# Designing a minibinder for molybdenum cofactor guanylyltransferase

The target is molybdenum cofactor guanylyltransferase from Qipengyuania, or possibly one domain of it. The binding site combines a helical stretch, its adjoining loops and a strand.

Target sequence: MLVAVLAGGEGRRIGGSKPQRLLAGETLLERALATVRYWDKKPVVVTRYDLPDTGCETIRDRSGIEGPLAGLAAAFDHARETEAACLLLLACDMPFLPGDVPERLAWMVDGGANCAMARSGGRDIPVCSMWSVAALGRALPQYLEGEDRSLFGLANMLNYVTVQWDAGEGDPFFNINTPEDLAEAGERLG

Starting binder, 65 residues in four helices: SRYFNILYEVGENLSPKALASKKVVRLARRLINEYIDAGEMTDDEIIAEVTRQLKALLAKLEAAQ

Predicted complex (target, then binder):
């Protein structure tokens, strides 16, 4: 299993450089990497920009593609080179991810799904998703011939399945996009 | 699909360790497809029977360690 953490967002609404924004004394990227390590997985960081030393393997996103698909495409290339069968794609803006994310998504992909996407509160979360590397190899070249660059478009082409988490004490997939979101996340920690 | 809906519900009855087992998921796929193809069971009956057989496999694998 390759675990790819996307570190490419500019974060215009949060004042720039989203992966480097601080939440309770840690950057969002540092927290995401700590979460993956807590899952007993080894993260790979995918970035368009130079970053401070992450302490883990870092690769560049694929040029000529807009949005998080650029990161998925680069992670796919890396997964093939390292002979990984599955690829878990994660944004760094969700600081409260559940501990069972990799296992529950892997159950569906190992069970034959081409893509399994996290779902919470009636929304599907394309930046918490697991992909069959073999299925990506068959679909990604054809997908790139078209004009759509969304993760949803590719996931729909692959007939993705969802894995539901209930909110409980709050949305475990709460994502940080604005200063208000960052403040809300700080209160939840606090 | 009916298959993925059943697979999902079977997984909800398993521990994280079981969800990570390649032997467990391979048996789940085989059993679910067999029972769907036979056409004699409801989804709930398939979920219950597949879960029972997977837990038996898990007990067997743990005893062999």
């Amino acid at each position: 299993m390759l675990v790819a953490v996307l570190a490419g967002g500019e974060g215009r609404r949060i004042g720039g450089s989203k992966p480097q924004r601080l939440l309770a004394g840690e950057t969002l990227l540092e927290r995401a990497l700590a979460t993956v390590r807590y899952w007993d997985k080894k993260p790979v960081v995918v970035t368009r920009y130079d970053l401070p030393d992450t302490g883990c393997e870092t690769i560049r996103d694929r040029s000529g593609i807009e949005g998080p698909l650029a990161g998925l495409a680069a992670a796919f290339d890396h997964a093939r080179e390292t002979e990984a069968a599955c690829l878990l794609l994660l944004a760094c803006d969700m600081p409260f991810l559940p501990g069972d994310v990799p296992e529950r998504l892997a159950w569906m992909v190992d069970g034959g799904a081409n893509c399994a996407m996290a779902r919470s509160g009636g929304r599907d979360i394309p930046v918490c998703s697991m992909w069959s590397v073999a299925a990506l190899g068959r679909a990604l070249p054809q997908y790139l011939e078209g004009e759509d660059r969304s993760l949803f478009g590719l996931a729909n082409m692959l007939n993705y399945v969802t894995v539901q988490w209930d909110a409980g004490e709050g949305d475990p997939f709460f994502n940080i996009n604005t200063p208000e979101d960052l403040a809300e996340a700080g209160e939840r920690l606090g | 699909s009916r298959y993925f809906n059943i697979l999902y519900e079977v997984g909800e009855n398993l521990s994280p360790k079981a969800l990570a087992s390649k032997k467990v998921v391979r048996l789940a796929r085989r059993l679910i497809n067999e029972y769907i193809d036979a056409g004699e069971m409801t989804d709930d009956e398939i979920i219950a029977e597949v879960t029972r057989q997977l837990k038996a496999l898990l007990a067997k694998l743990e005893a062999a360690q």

On the target, the helical part of the site includes E103, R104, W107, M108, D110 and G111. D100, G112 and A113 lie in loops, and the strand runs from V161 to Q164. The binder faces this surface with its first three helices.

Every structure and binding effect described here is predicted by computer, and none is measured in a laboratory. Each mutant carries one mutation in the binder and is compared with the template, the best design up to that point.

## N to G at position 13

What happens when N becomes G at position 13, at the end of helix 1? The mutant ranks far lower, and the template stays. N13 has no steady contact with the target, yet with glycine the binder finds no reliable placement. Lost contacts cannot explain this; the extra backbone freedom of glycine may loosen the end of the helix.

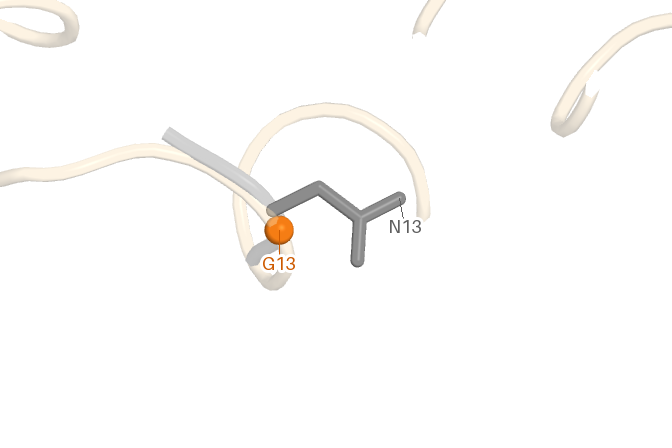
N to G at position 13, with the old side chain gray and the new one orange; target residues, blue in these close-ups, are too distant to appear. In every panel, a dashed line is a polar contact in that particular model; the text follows the consensus of the predictions, so the two can differ.

## F to L at position 4

How does F to L at position 4, in helix 1, fare? It comes out far behind in the prediction and is dropped. F4 rests against target M108, G112, A113 and V161, while the leucine mutant has no dependable pose. Leucine is hydrophobic too, so this patch probably needs the size or flat shape of the ring.

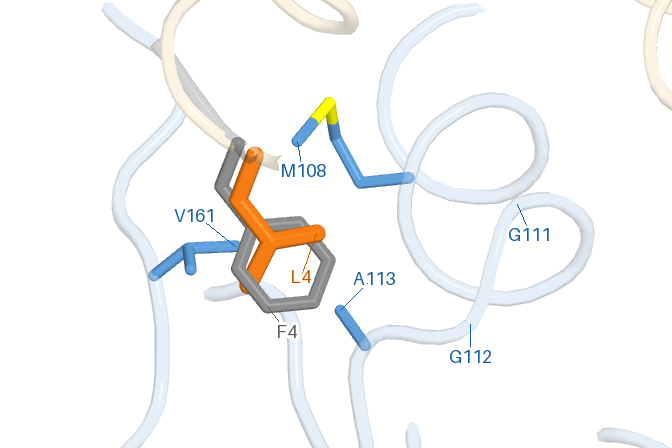
F to L at position 4, with target M108, G111, G112, A113 and V161.

## I to T at position 47

What about I to T at position 47, in helix 4? This mutant ranks far higher and becomes the template. Neither residue makes steady contact with the target, although binder V10 now leans on target W107. The smaller, more polar threonine may let the helices settle differently, but the contacts leave so large a gain mostly unexplained.

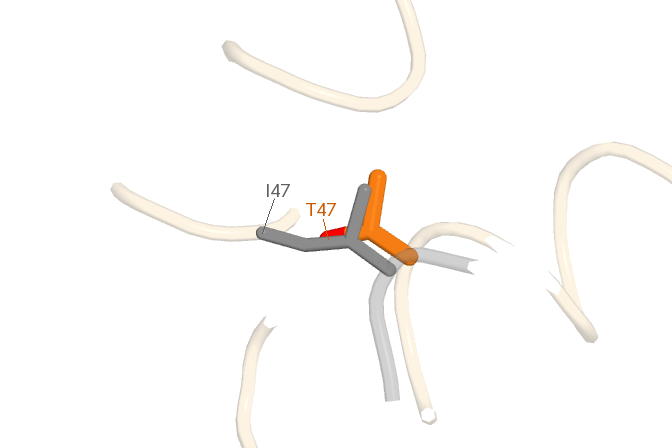
I to T at position 47, with no target residue near enough to draw.

## L to E at position 19

Where does L to E at position 19, in helix 2, land? It lands far behind in the prediction, so leucine stays. L19 nestles among target E103, R104 and W107, and with glutamate the binding arrangement becomes uncertain. A charged group probably makes a poor cover for the tryptophan ring, and E103 may repel it.

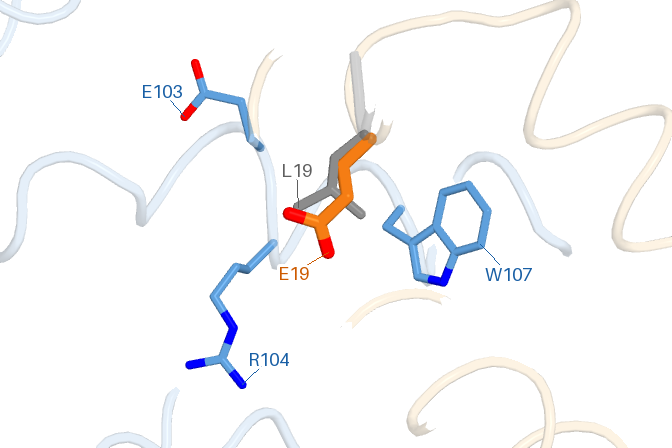
L to E at position 19, with target E103, R104 and W107.

## L to A at position 19

And L to A at the same position? It also ranks far lower and is discarded. Alanine still touches target W107, but loses E103 and R104, and the binder shifts. Together, these two mutants suggest that the position needs a nonpolar side chain long enough to fill the space.

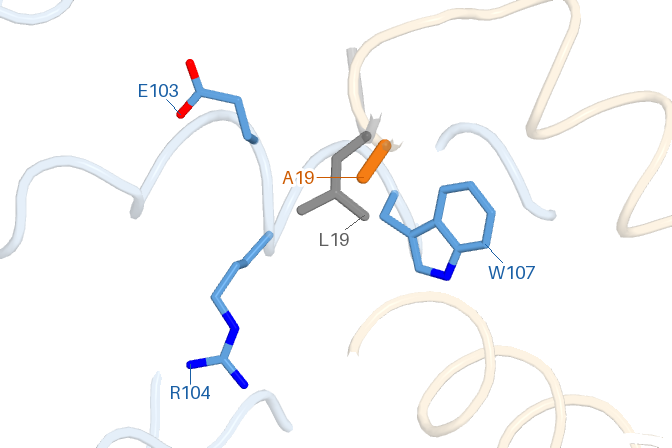
L to A at position 19, with target E103, R104 and W107.

## P to K at position 16

What does P to K at position 16, in helix 2, do? The mutant comes out far behind in the prediction, and proline remains. In the template, P16 lies against target E103. Lysine could in principle pair with that acid, but no trustworthy pose emerges. Proline's rigid ring may help set the start of this short helix.

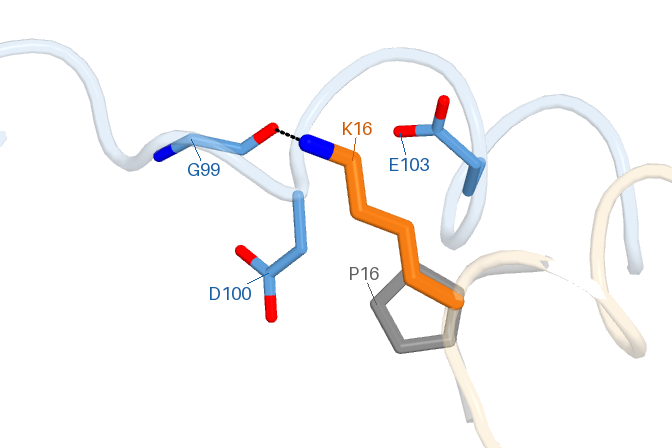
P to K at position 16, with target G99, D100 and E103.

## K to Y at position 22

How does K to Y at position 22, in helix 3, compare? It ranks about level, and the template is unchanged. K22 lies against target D110 and forms a salt bridge with it, whereas tyrosine makes no lasting contact. The bridge appears dispensable, perhaps because water competes for charged groups at the edge of an interface.

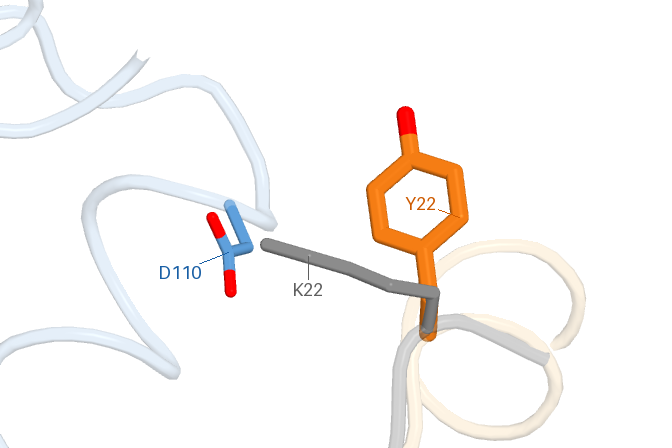
K to Y at position 22, with target D110.

## V to W at position 25

What follows from V to W at position 25, also in helix 3? The mutant ranks far lower and is set aside. Tryptophan touches target W107 and D110, just as valine does, but its neighbors suffer. Binder K22 loses its salt bridge, and binder R29 loses both its contact with G111 and the hydrogen bond it makes in this template to the D110 backbone. The bulky ring probably props helix 3 away from the target.

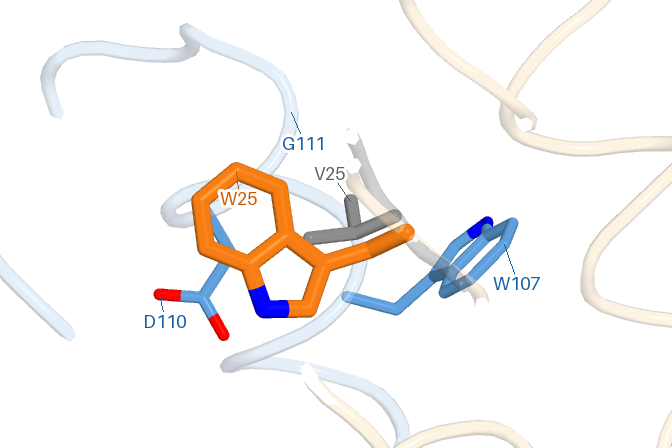
V to W at position 25, with target W107, D110 and G111.

## K to I at position 22

Where does K to I at position 22 stand? It comes out roughly even in the prediction, and lysine is retained. Like tyrosine, isoleucine gives up the salt bridge to target D110 and gains no steady contact in return. This strengthens the inference that the charge pair contributes little.

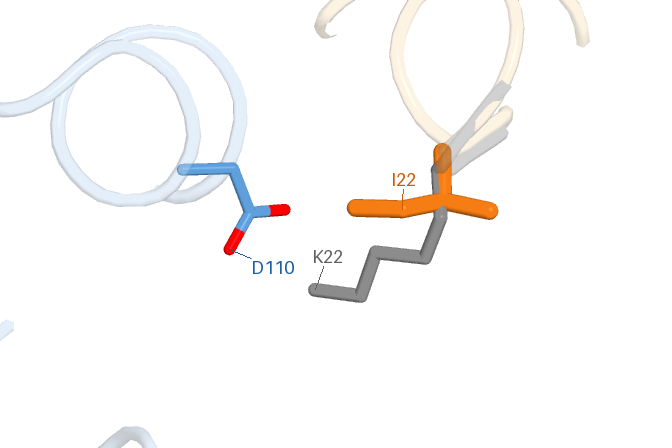
K to I at position 22, with target D110.

## L to K at position 7

What is the effect of L to K at position 7, in helix 1? The mutant ranks far lower, leaving the template in place. L7 sits against target W107, M108 and G111, and its backbone hydrogen-bonds to W107. With lysine, the binder cannot be placed with confidence. Burying a positive charge on this largely nonpolar surface is likely to be costly.

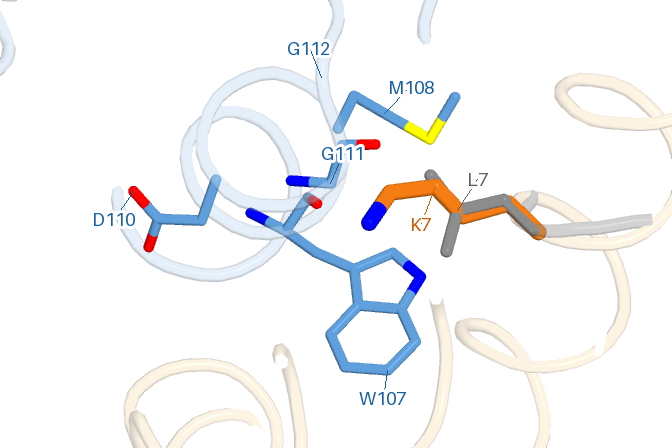
L to K at position 7, with the mutant laid onto the template's pose beside target W107, M108, D110, G111 and G112.

## A to D at position 48

How does A to D at position 48, in helix 4, turn out? It comes out far ahead in the prediction and becomes the template, carrying T47 with it. Neither alanine nor aspartate touches the target steadily, so the contacts offer no explanation. The added negative charge might suit the binder's own surface or fold.

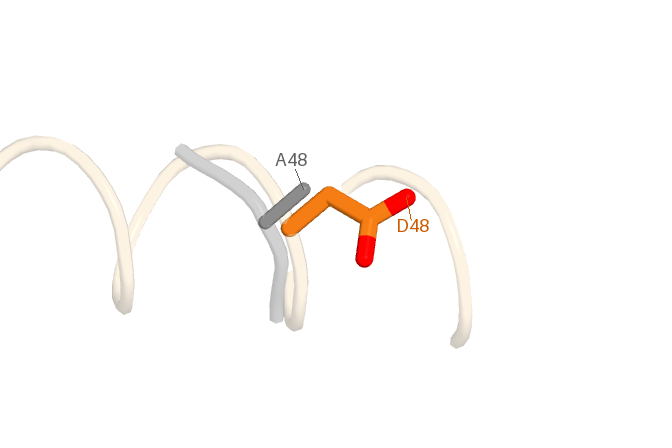
A to D at position 48, with no target residue within drawing range.

## V to I at position 10

What comes of V to I at position 10, in helix 1? The mutant ranks about the same, so valine stays. In this template V10 only grazes target W107, while the longer isoleucine rests against it. There seems to be room for the extra carbon, but a fuller contact does not necessarily improve predicted binding.

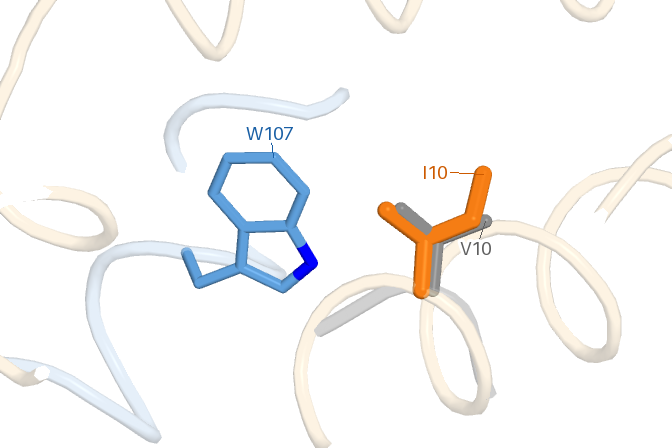
V to I at position 10, with target W107.

## N to R at position 13

What does N to R at position 13 bring? The prediction puts it about level, and the template stands. Neither side chain engages the target steadily. Since arginine is tolerated where glycine is not, the position probably depends more on backbone behavior than on anything particular to asparagine.

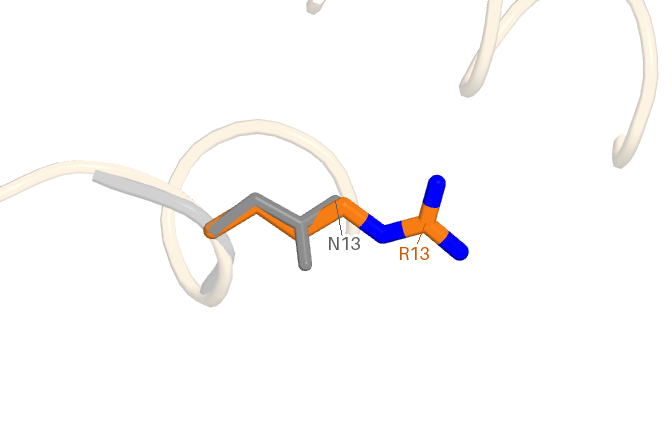
N to R at position 13, with no target residue close enough to show.

## K to N at position 22

How about K to N at position 22? This mutant ranks far lower and is not kept. Asparagine loses the contact with target D110, and the binder adopts a different pose. The missing salt bridge is unlikely to be the whole reason, since tyrosine and isoleucine lose it without penalty on the previous template. Asparagine's weak preference for helices may unsettle the start of helix 3.

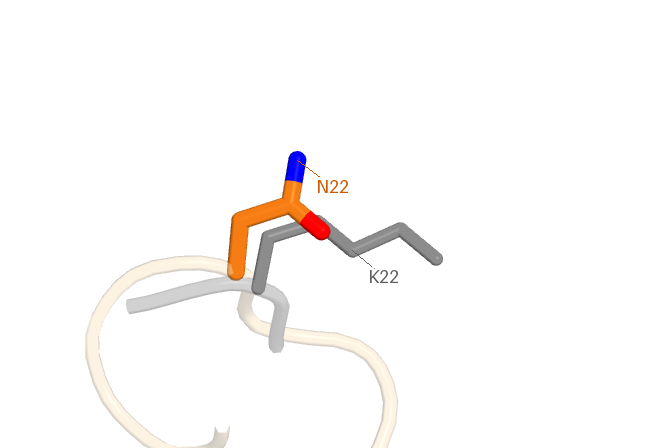
K to N at position 22, with the old binder laid onto the new pose and no target residue near enough to draw.

## L to A at position 54

What happens with L to A at position 54, in helix 4? It comes out far behind in the prediction, and leucine is kept. L54 merely brushes target W107 and alanine makes no steady contact, but the effects spread. Binder F4 loses M108 and V161, and binder Y8 loses its hydrogen bond to R104. New contacts, from binder P16 to D100 and binder R29 to W107 and D110, do not make up for this. Leucine probably supports the core that positions helix 1.

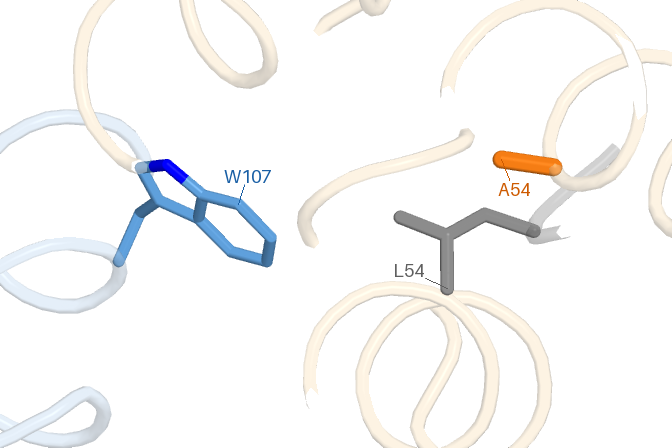
L to A at position 54, with target W107.

## R to Y at position 29

Where does R to Y at position 29, in helix 3, place? The mutant ranks far lower, so arginine remains. R29 hydrogen-bonds to the backbone of target D110 and lies against G111. Tyrosine holds neither contact, and the binder sits differently. Arginine's long, flexible hydrogen-bond donor seems better suited to reaching backbone oxygens at the end of the target helix.

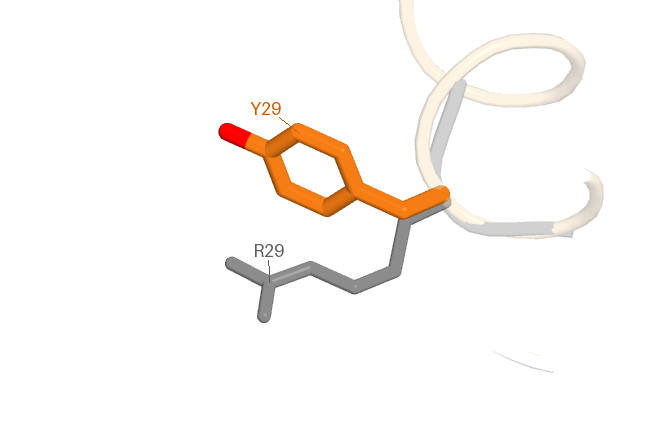
R to Y at position 29, with the old binder laid onto the new pose and no target residue close enough to appear.

## L to T at position 7

What does L to T at position 7 yield? It ranks lower, though not drastically, and the template holds. Threonine keeps the backbone hydrogen bond to target W107 and still touches W107 and M108, but no longer reaches G111. It is shorter and more polar than leucine, so it probably fills the space less well, while avoiding the charge that lysine brings.

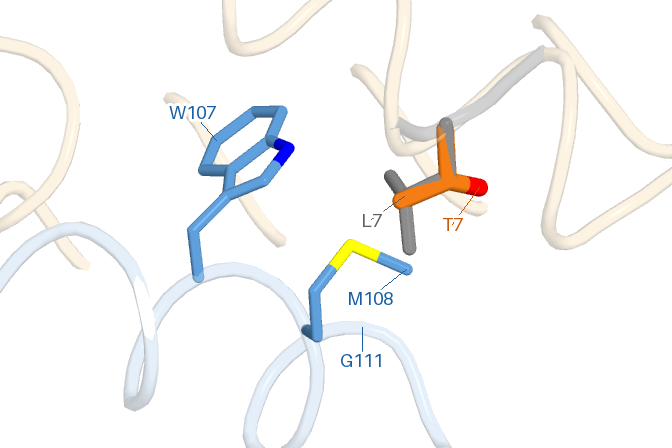
L to T at position 7, with target W107, M108 and G111.

## V to W at position 24

How does V to W at position 24, in helix 3, do? The mutant comes out far behind in the prediction and is dropped. V24 sits against target W107, and with tryptophan no convincing pose appears. As at position 25, a large ring probably crowds a space that valine already fits.

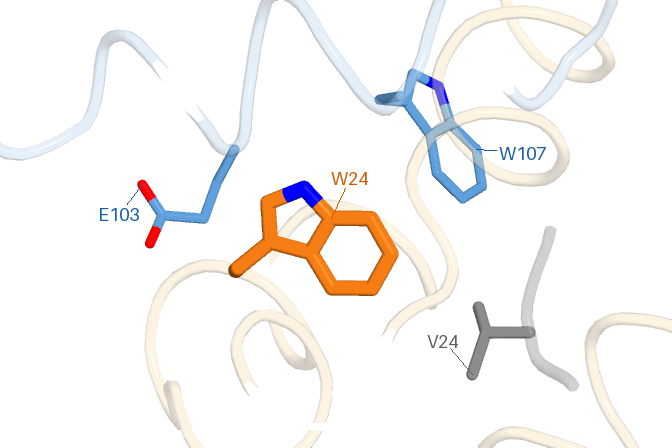
V to W at position 24, with the mutant laid onto the template's pose beside target E103 and W107.

## What this target wants from a binder

The best design combines I to T at position 47 with A to D at position 48. It ranks far higher than the starting binder, and its interface is predicted with confidence.

Final sequence: SRYFNILYEVGENLSPKALASKKVVRLARRLINEYIDAGEMTDDEITDEVTRQLKALLAKLEAAQ

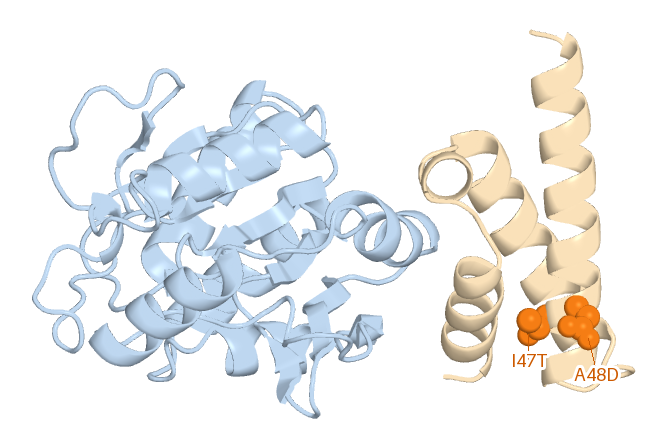
The final complex, with the target pale blue, the binder pale orange and the side chains changed from the start as orange spheres.

The predictions favor a close nonpolar fit around target W107, supplied by binder L7, L14, L19, V24, V25 and A28. They prefer leucine at positions 7 and 19 and compact valine over tryptophan at 24 and 25. Beside this cluster, they favor aromatic F4 on the M108 and V161 patch, and R29 reaching the D110 backbone.

Other contacts persist but are untested by mutation. Binder Y3 hydrogen-bonds to the G111 backbone, Y8 bonds to R104 and the Q164 backbone while resting on M108 and V163, and E12 pairs with R104. The salt bridge from binder K22 to D110 appears optional.

The binder's own structure seems to matter too. The predictions favor keeping P16 and L54, and both large gains come from polar residues at 47 and 48 that make no steady target contact. They disfavor charge or shorter side chains at 7 and 19, extra bulk at 24 and 25, glycine at 13 and asparagine at 22.